# Side-chain swaps in a minibinder against a DUF3263 protein

The site on this target, a DUF3263 domain-containing protein from Actinomycetes, posed a problem of mixed chemistry. Its mostly helical surface set proline, tyrosine and leucine among many arginines, each of which combines a hydrocarbon stem with a charged tip. A binder had to cover nonpolar surface while leaving nearby polar groups either paired or in water.

Target sequence: MSDEVRDTGDDGPEAPAPEGPVGEPPSGLSERDLSVLAVERRGWSGPGAKERAIREQLDMSPTRYYQLLNALLDDPRALAHDPVTVNRLRRRRDAQRARR

The starting design was an 84-residue minibinder: SYEVRRELRRLERAMRALRERVKRDDLNPLFLDWAEQILNSGFRRLERLKRMDDGEAAKYLEEFKRKVEYLIDSYDELLEAHNQ

Folding the sequences together gives this model.
């Protein structure tokens, strides 16, 4: 009999949750905003690999990417969504400003 | 060949000029930080190319040139947007 797999939302298995826009709480951020934060959350072997990902995976110039990123760092929804990444980048932005 | 060395010198001058702009311009800080990292990596690659003979350096020159020019174009695009 089944063990109670009745419903679930599917559960049967505990497969890894699908990704996509679902499965995460509403952040208020667009999919493009989330993609930018995801690129920043990753570690990159160097700045060229990052640039290639921005251009090829997000279809953005570096100029547009960093304009969006700068706006996200001041957006409370981005901070609520991924505080580790946003706070790290705010510290880096502050450090760059201090070196000037 | 003479053309390879001439292009390496031209790209080096362009990169040095951009490095000074990155230090001086008051633009998007995280873009400037990224541009500085790309430039630092680019100067290391330039030094490797300068140590190769001309035939070997020529194999990598076009890709290096495209990367340098892309960085400069992205920087100029950001500067134009900043001035809007």
């Amino acid at each position: 009999m089944s063990d109670e797999v009745r419903d679930t939302g599917d559960d049967g298995p505990e497969a890894p949750a699908p990704e996509g826009p679902v499965g995460e709480p509403p952040s208020g951020l667009s999919e493009r905003d989330l993609s930018v934060l995801a690129v920043e959350r990753r570690g990159w072997s160097g700045p060229g690999a990052k640039e290639r990902a921005i251009r090829e995976q997000l279809d953005m110039s570096p100029t547009r990417y960093y304009q969006l990123l700068n706006a996200l760092l001041d957006d409370p929804r981005a901070l609520a969504h991924d505080p580790v990444t946003v706070n790290r980048l705010r510290r880096r932005r502050d450090a760059q400003r201090a070196r000037r | 060949s003479y053309e390879v060395r001439r292009e390496l010198r031209r790209l080096e001058r362009a990169m040095r000029a951009l490095r000074e702009r990155v230090k001086r311009d008051d633009l998007n800080p995280l873009f400037l930080d990224w541009a500085e990292q790309i430039l630092n990596s680019g100067f290391r690659r330039l030094e490797r190319l300068k140590r190769m003979d001309d035939g070997e350096a020529a194999k990598y020159l076009e890709e290096f040139k495209r990367k340098v020019e892309y960085l400069i174009d992205s920087y100029d695009e950001l500067l134009e947007a900043h001035n809007q």

All structures and outcomes were computed, and none was confirmed by experiment. Each variant was made from the best design so far, the incumbent, and compared with it.

## Y70S

The Y70S swap produced tighter predicted binding and was carried forward. In the binder's third helix, Tyr70 had rested against the target's Glu51 and Pro62. Serine gave up those contacts and formed a hydrogen bond to target Arg55, while binder Ser74 lost its contact with Pro62. A plausible inference was that the broad, rigid ring had fitted poorly at this part of the interface.

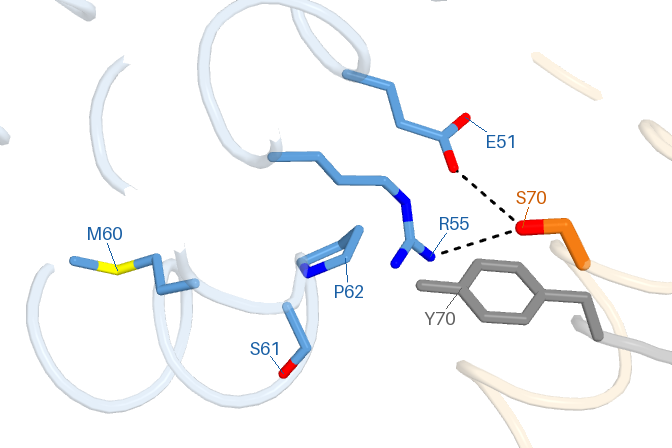
Y70S near target Glu51, Arg55 and Pro62, with the old side chain in gray, the new one in orange and target residues in blue. The close-ups each come from a single predicted structure, whose polar contacts are dashed; a bond that most other predictions lack is treated as absent in the text.

## D26E and I38M

Following D26E and I38M, the target was predicted to be bound better than by the incumbent, and both swaps were kept. In a binder loop, Asp26 had made no consistent contact, and Glu26 only grazed target Arg100. In the second helix, Ile38 had lain against target Pro47, and Met38 extended that contact to Gly48. A long, flexible side chain may suit the backbone surface that glycine leaves exposed, although neither swap was tested alone.

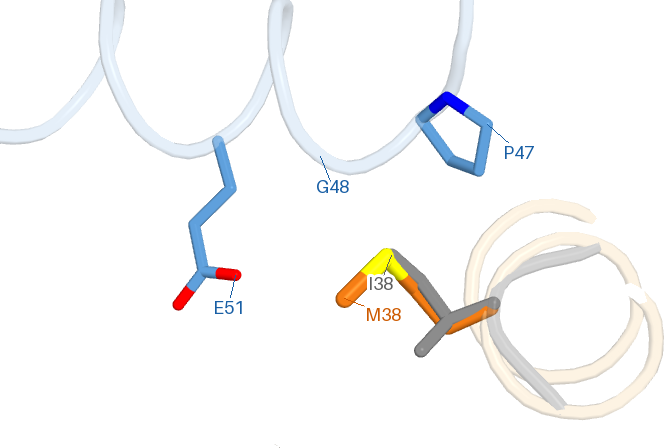
I38M beside target Pro47, Gly48 and Glu51.

## L78A

Against the incumbent, L78A was predicted to make a better binder, and this variant took its place. Leu78, in the binder's third helix, had touched target Thr63. Alanine kept that contact and added a backbone hydrogen bond to the same residue, while binder Glu77 moved its hydrogen bond from Thr63 to target Ser61. The smaller side chain probably let the helix settle more favorably against the target.

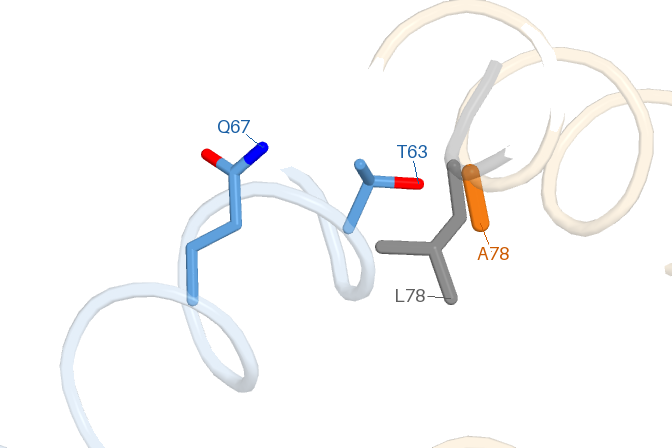
L78A beside target Thr63 and Gln67.

## D33S

The D33S swap produced essentially unaltered binding in the prediction, and the incumbent stayed. Asp33, in the binder's second helix, had formed a salt bridge with target Arg92, whereas serine only brushed target Gln96. The ion pair apparently contributed little net benefit, as can happen when water solvates the separated charges well.

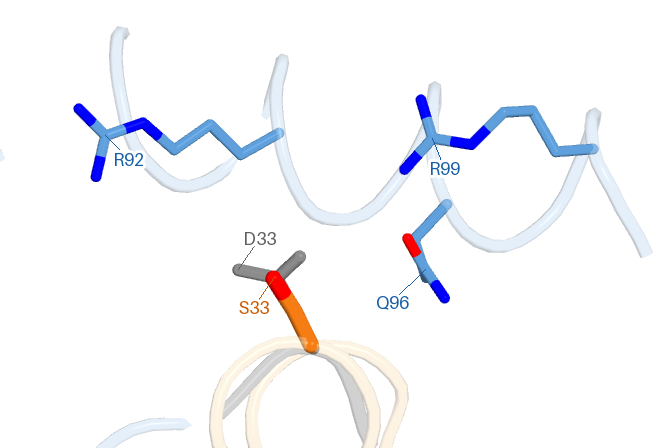
D33S with target Arg92, Gln96 and Arg99.

## P29E and L30E

With P29E and L30E, the target was expected to be bound far worse than by the incumbent, and the pair was dropped. At the start of the binder's second helix, Glu29 retained proline's contacts with target Arg93, Gln96 and Arg97 and added a salt bridge to Arg100. Binder Leu30 had nestled among target Tyr66, Leu69, Leu89, Arg92 and Arg93, but Glu30 reached only Tyr66 and Leu69. The backbone hydrogen bonds from binder Val22 and Lys23 to target Arg100 disappeared, as did the salt bridge of binder Asp33.

Placing a carboxylate in a largely nonpolar pocket was a likely cost. The loss of proline's backbone constraint could also have contributed.

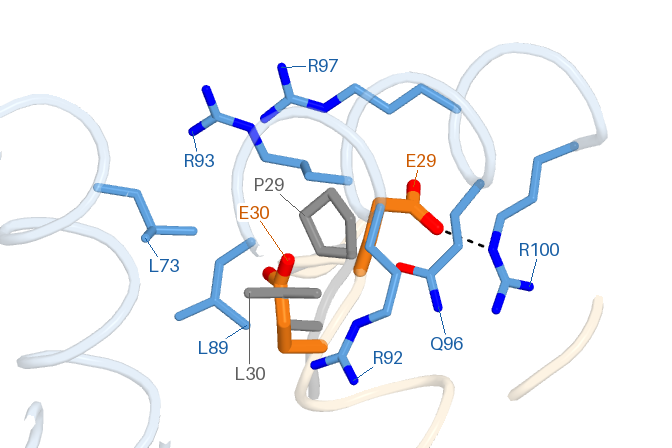
P29E and L30E among target Leu89, Arg92, Arg93, Gln96, Arg97 and Arg100.

## A78V

Relative to the incumbent, A78V was predicted to leave a much poorer binder, so alanine remained. Valine touched target Pro62 as well as Thr63 but lacked alanine's backbone hydrogen bond. Binder Trp34 lost contact with Pro62, and binder Glu77 lost its bond to target Ser61. New contacts from binder Leu32 and Glu36 to target Gln96, and from binder Asp33 to target Arg99, did not compensate. With both leucine and valine ranked below alanine, this position appeared to have little room for bulk.

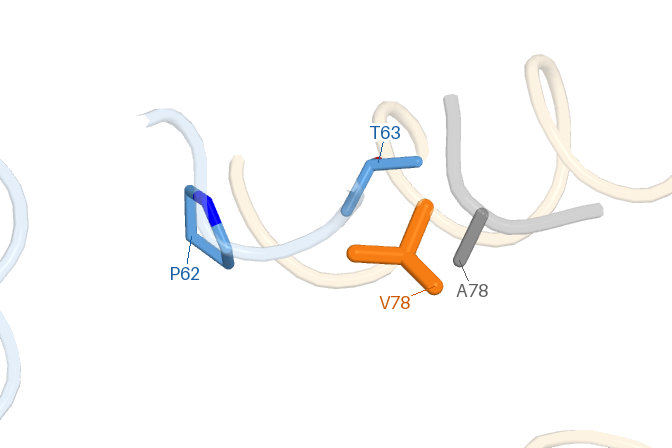
A78V beside target Pro62 and Thr63.

## S41T

What S41T produced was about the same predicted binding, and it was not adopted. Ser41, in the binder's second helix, had made only glancing contact with target Pro47, and threonine did likewise. The added methyl group seemed to find little to engage at this edge of the interface.

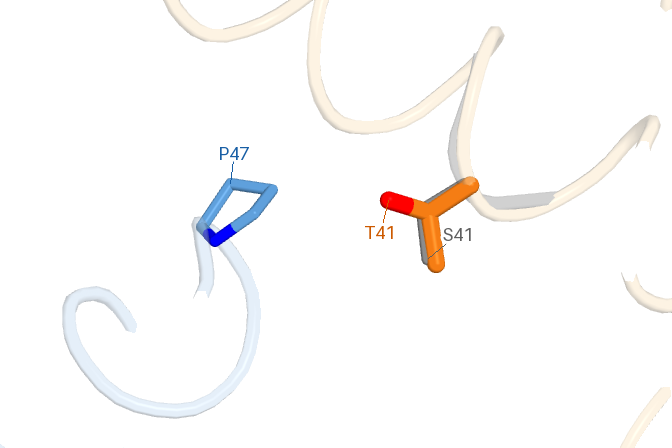
S41T near target Pro47.

## N28T and D33K

After N28T and D33K, modelled binding was far worse than the incumbent's, and neither swap was kept. The binder's loop residue Asn28 had hydrogen-bonded to the backbone of target Tyr66 and lain against Tyr66 and Asn70, while binder Asp33 had paired with target Arg92. The variant could not be placed reliably on the target, so its contacts were unknown. Threonine may have been unable to reproduce the amide's hydrogen bond, and lysine may have been repelled by the target's arginines. The tolerance of D33S suggested that losing the salt bridge was not a sufficient explanation.

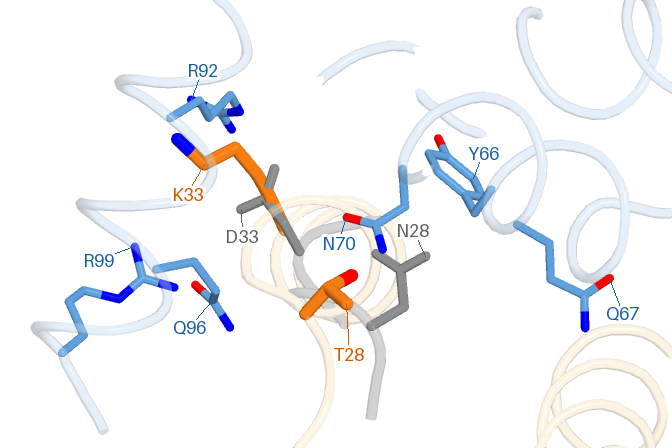
N28T and D33K, laid onto the earlier design's pose, near target Tyr66, Asn70 and Arg92.

## E26F

Compared with the incumbent, E26F was predicted to leave the binder effectively unchanged, and glutamate stayed. In the binder's loop, the old and new side chains both merely skimmed target Arg100. The exchange of an acid for an aromatic ring implied that the negative charge mattered little here.

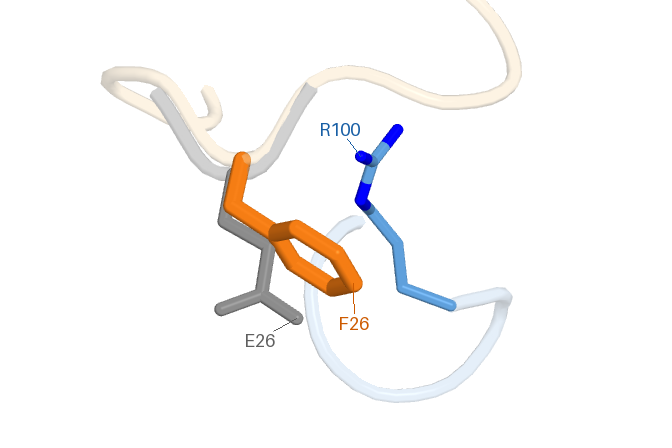
E26F near target Arg100.

## E36I

The E36I swap yielded no clear change in computed binding and was set aside. Glu36, in the binder's second helix, had formed a salt bridge with target Arg99. Isoleucine lost it and made only marginal contact with target Gln96. Like the ion pair at binder position 33, this one appeared dispensable when removed alone.

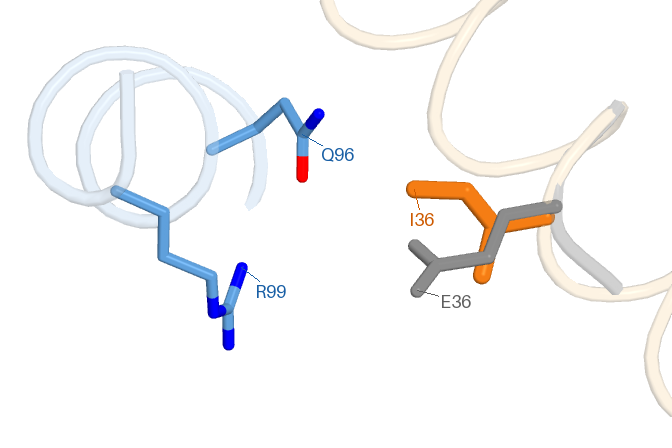
E36I with target Gln96 and Arg99.

## E26W

Following E26W, the target was predicted to be bound about as well as by the incumbent, which was retained. Tryptophan lay against target Arg100, which the loop glutamate had scarcely reached. Aromatic rings often associate favorably with arginine, but the fuller contact brought no evident advantage.

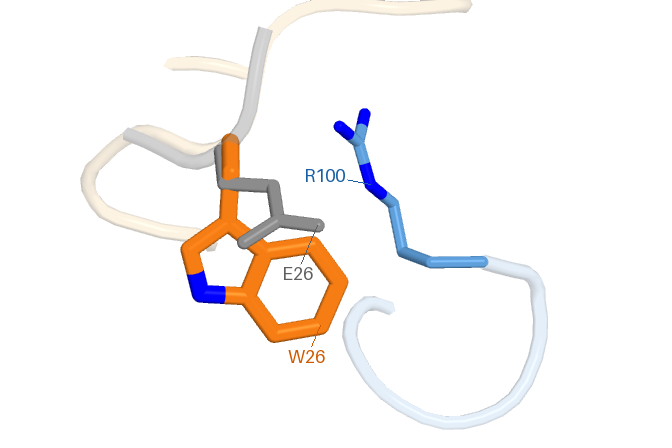
E26W near target Arg100.

## K23H

Against the incumbent, K23H was expected to give an equivalent binder, and lysine was kept. Lys23, in the binder's first helix, had made a backbone hydrogen bond to target Arg100, and histidine preserved it. A bond made through the main chain would plausibly be indifferent to this change of side chain.

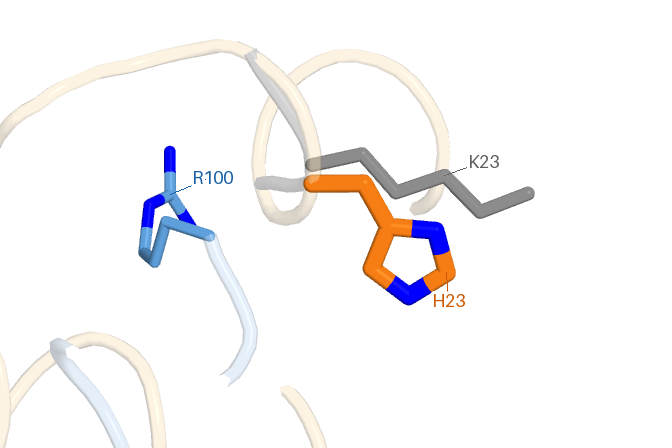
K23H near target Arg100.

## S70K

The S70K swap left predicted binding about where it was, so serine remained. In the incumbent, binder Ser70 had only a faint contact with target Glu51 and no longer showed its earlier hydrogen bond. Lysine lay along target Arg55, bringing like charges together, and the added contact may have offset the repulsion. Tolerance of a long, flexible residue suggested that tyrosine's drawback had been its shape more than its length.

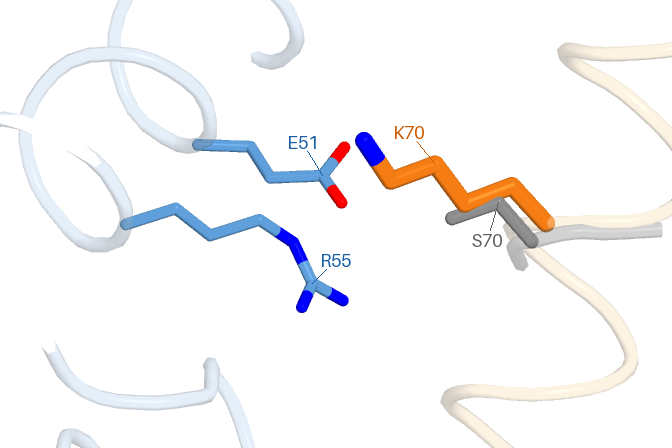
S70K with target Glu51 and Arg55.

## W34K

With W34K, the target was predicted to be bound far worse than by the incumbent, and the swap was rejected. From the binder's second helix, Trp34 had spanned target Pro47, Glu51, Pro62 and Tyr66 and donated a hydrogen bond to the Pro47 backbone. No dependable binding arrangement emerged for the lysine variant. A flexible, charged chain presumably could not replace the indole, which offers a broad nonpolar face and a hydrogen-bond donor in one rigid group.

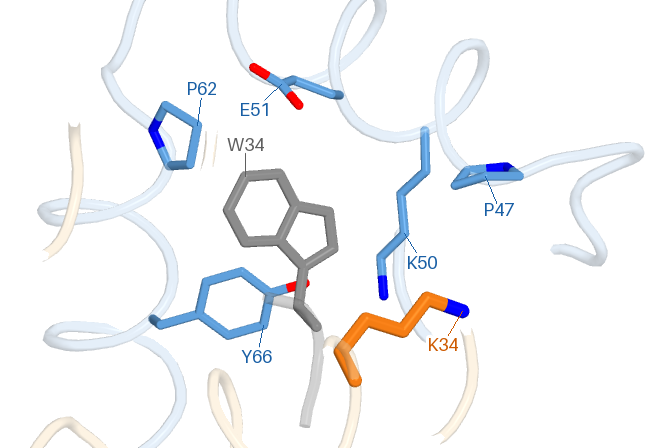
W34K among target Pro47, Glu51, Pro62 and Tyr66.

## L30H and E36D

Together, L30H and E36D were predicted to make a much poorer binder than the incumbent, and both were discarded. Binder His30 kept leucine's contacts with target Tyr66, Leu69, Leu89 and Arg93, exchanged Arg92 for Leu73, and hydrogen-bonded to the Leu89 backbone. Binder Asp36 lost the salt bridge to target Arg99 and found no stable partner. Farther away, binder Glu77 lost its bond to target Ser61, and binder Ala78 disengaged from target Thr63.

Because E36I had removed the same salt bridge without clear cost, histidine was the likelier cause, perhaps because its polar ring shifted the binder's seating. The paired swaps could not establish this.

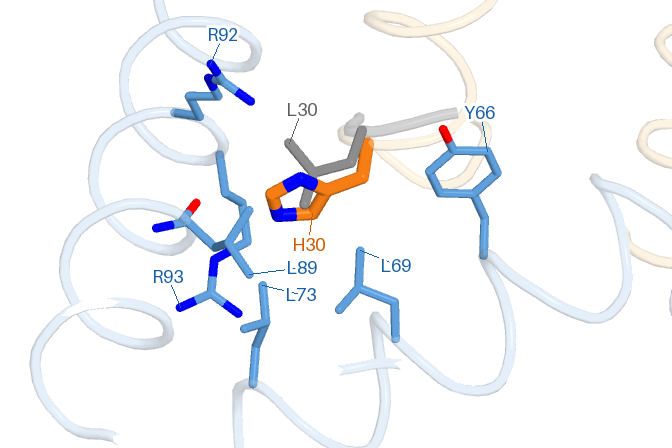
L30H among target Tyr66, Leu69, Leu73, Leu89, Arg92 and Arg93.

## F31V and E77S

The F31V and E77S swaps produced far weaker predicted binding, and the incumbent stood. Phe31, in the binder's second helix, had leaned on target Tyr66. Glu77, in its third, had hydrogen-bonded to target Ser61 and touched Thr63. The variant's position on the target was too uncertain to assign contacts. Both shorter side chains may have fallen short of their partners, but their effects could not be separated.

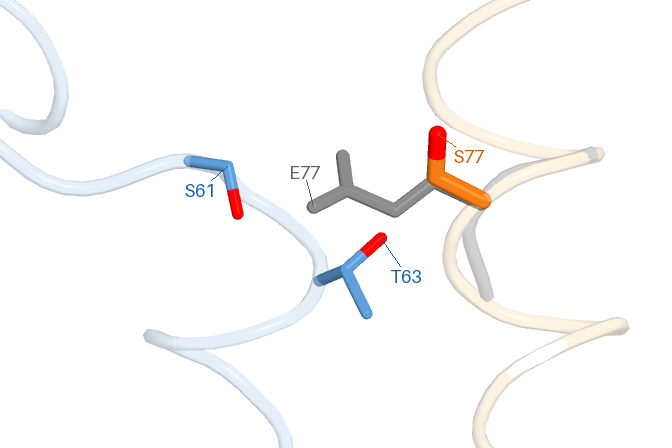
E77S, laid onto the earlier design's pose, near target Ser61 and Thr63.

## The final design

The best design overall carried Y70S, D26E, I38M and L78A. It was predicted to bind far better than the starting design, and its interface was modelled with confidence.

Final sequence: SYEVRRELRRLERAMRALRERVKRDELNPLFLDWAEQMLNSGFRRLERLKRMDDGEAAKYLEEFKRKVESLIDSYDEALEAHNQ

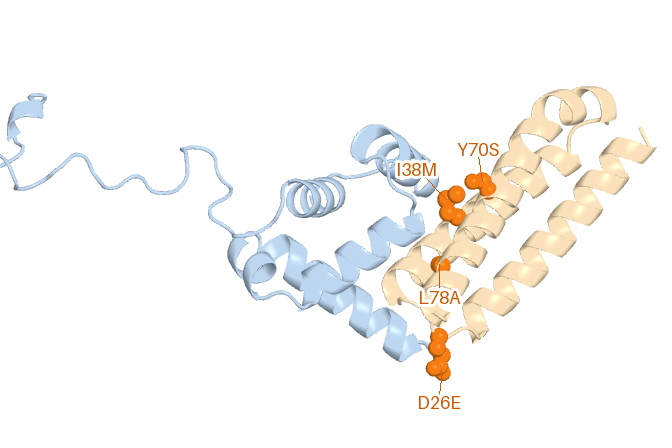
The whole final complex, with the target in pale blue, the binder in pale orange and side chains that differ from the start as orange spheres.

## What the target wants from a binder

The predictions favored a nonpolar core on the binder's second helix. Trp34, bridging target Pro47, Pro62 and Tyr66, had the most direct support. Paired swaps pointed less certainly to binder Leu30 in the pocket by target Leu69 and Leu89, binder Phe31 and the loop's Asn28 against target Tyr66, and binder Met38 over target Pro47 and Gly48. On the binder's third helix, the predictions favored a small alanine at position 78, serine or lysine over tyrosine at 70, and possibly glutamate at 77 as a hydrogen-bond partner for target Ser61.

Binder positions 23, 26 and 41 tolerated the swaps tried, and the salt bridges from 33 and 36 could each be removed singly, despite the target's many arginines. The clearest changes to avoid were lysine in place of Trp34 and branched bulk at 78. Subject to the uncertainty of paired swaps, the predictions also disfavored charged or polar residues at 30, shorter side chains at 28, 31 and 77, and a positive charge at 33 facing target Arg92.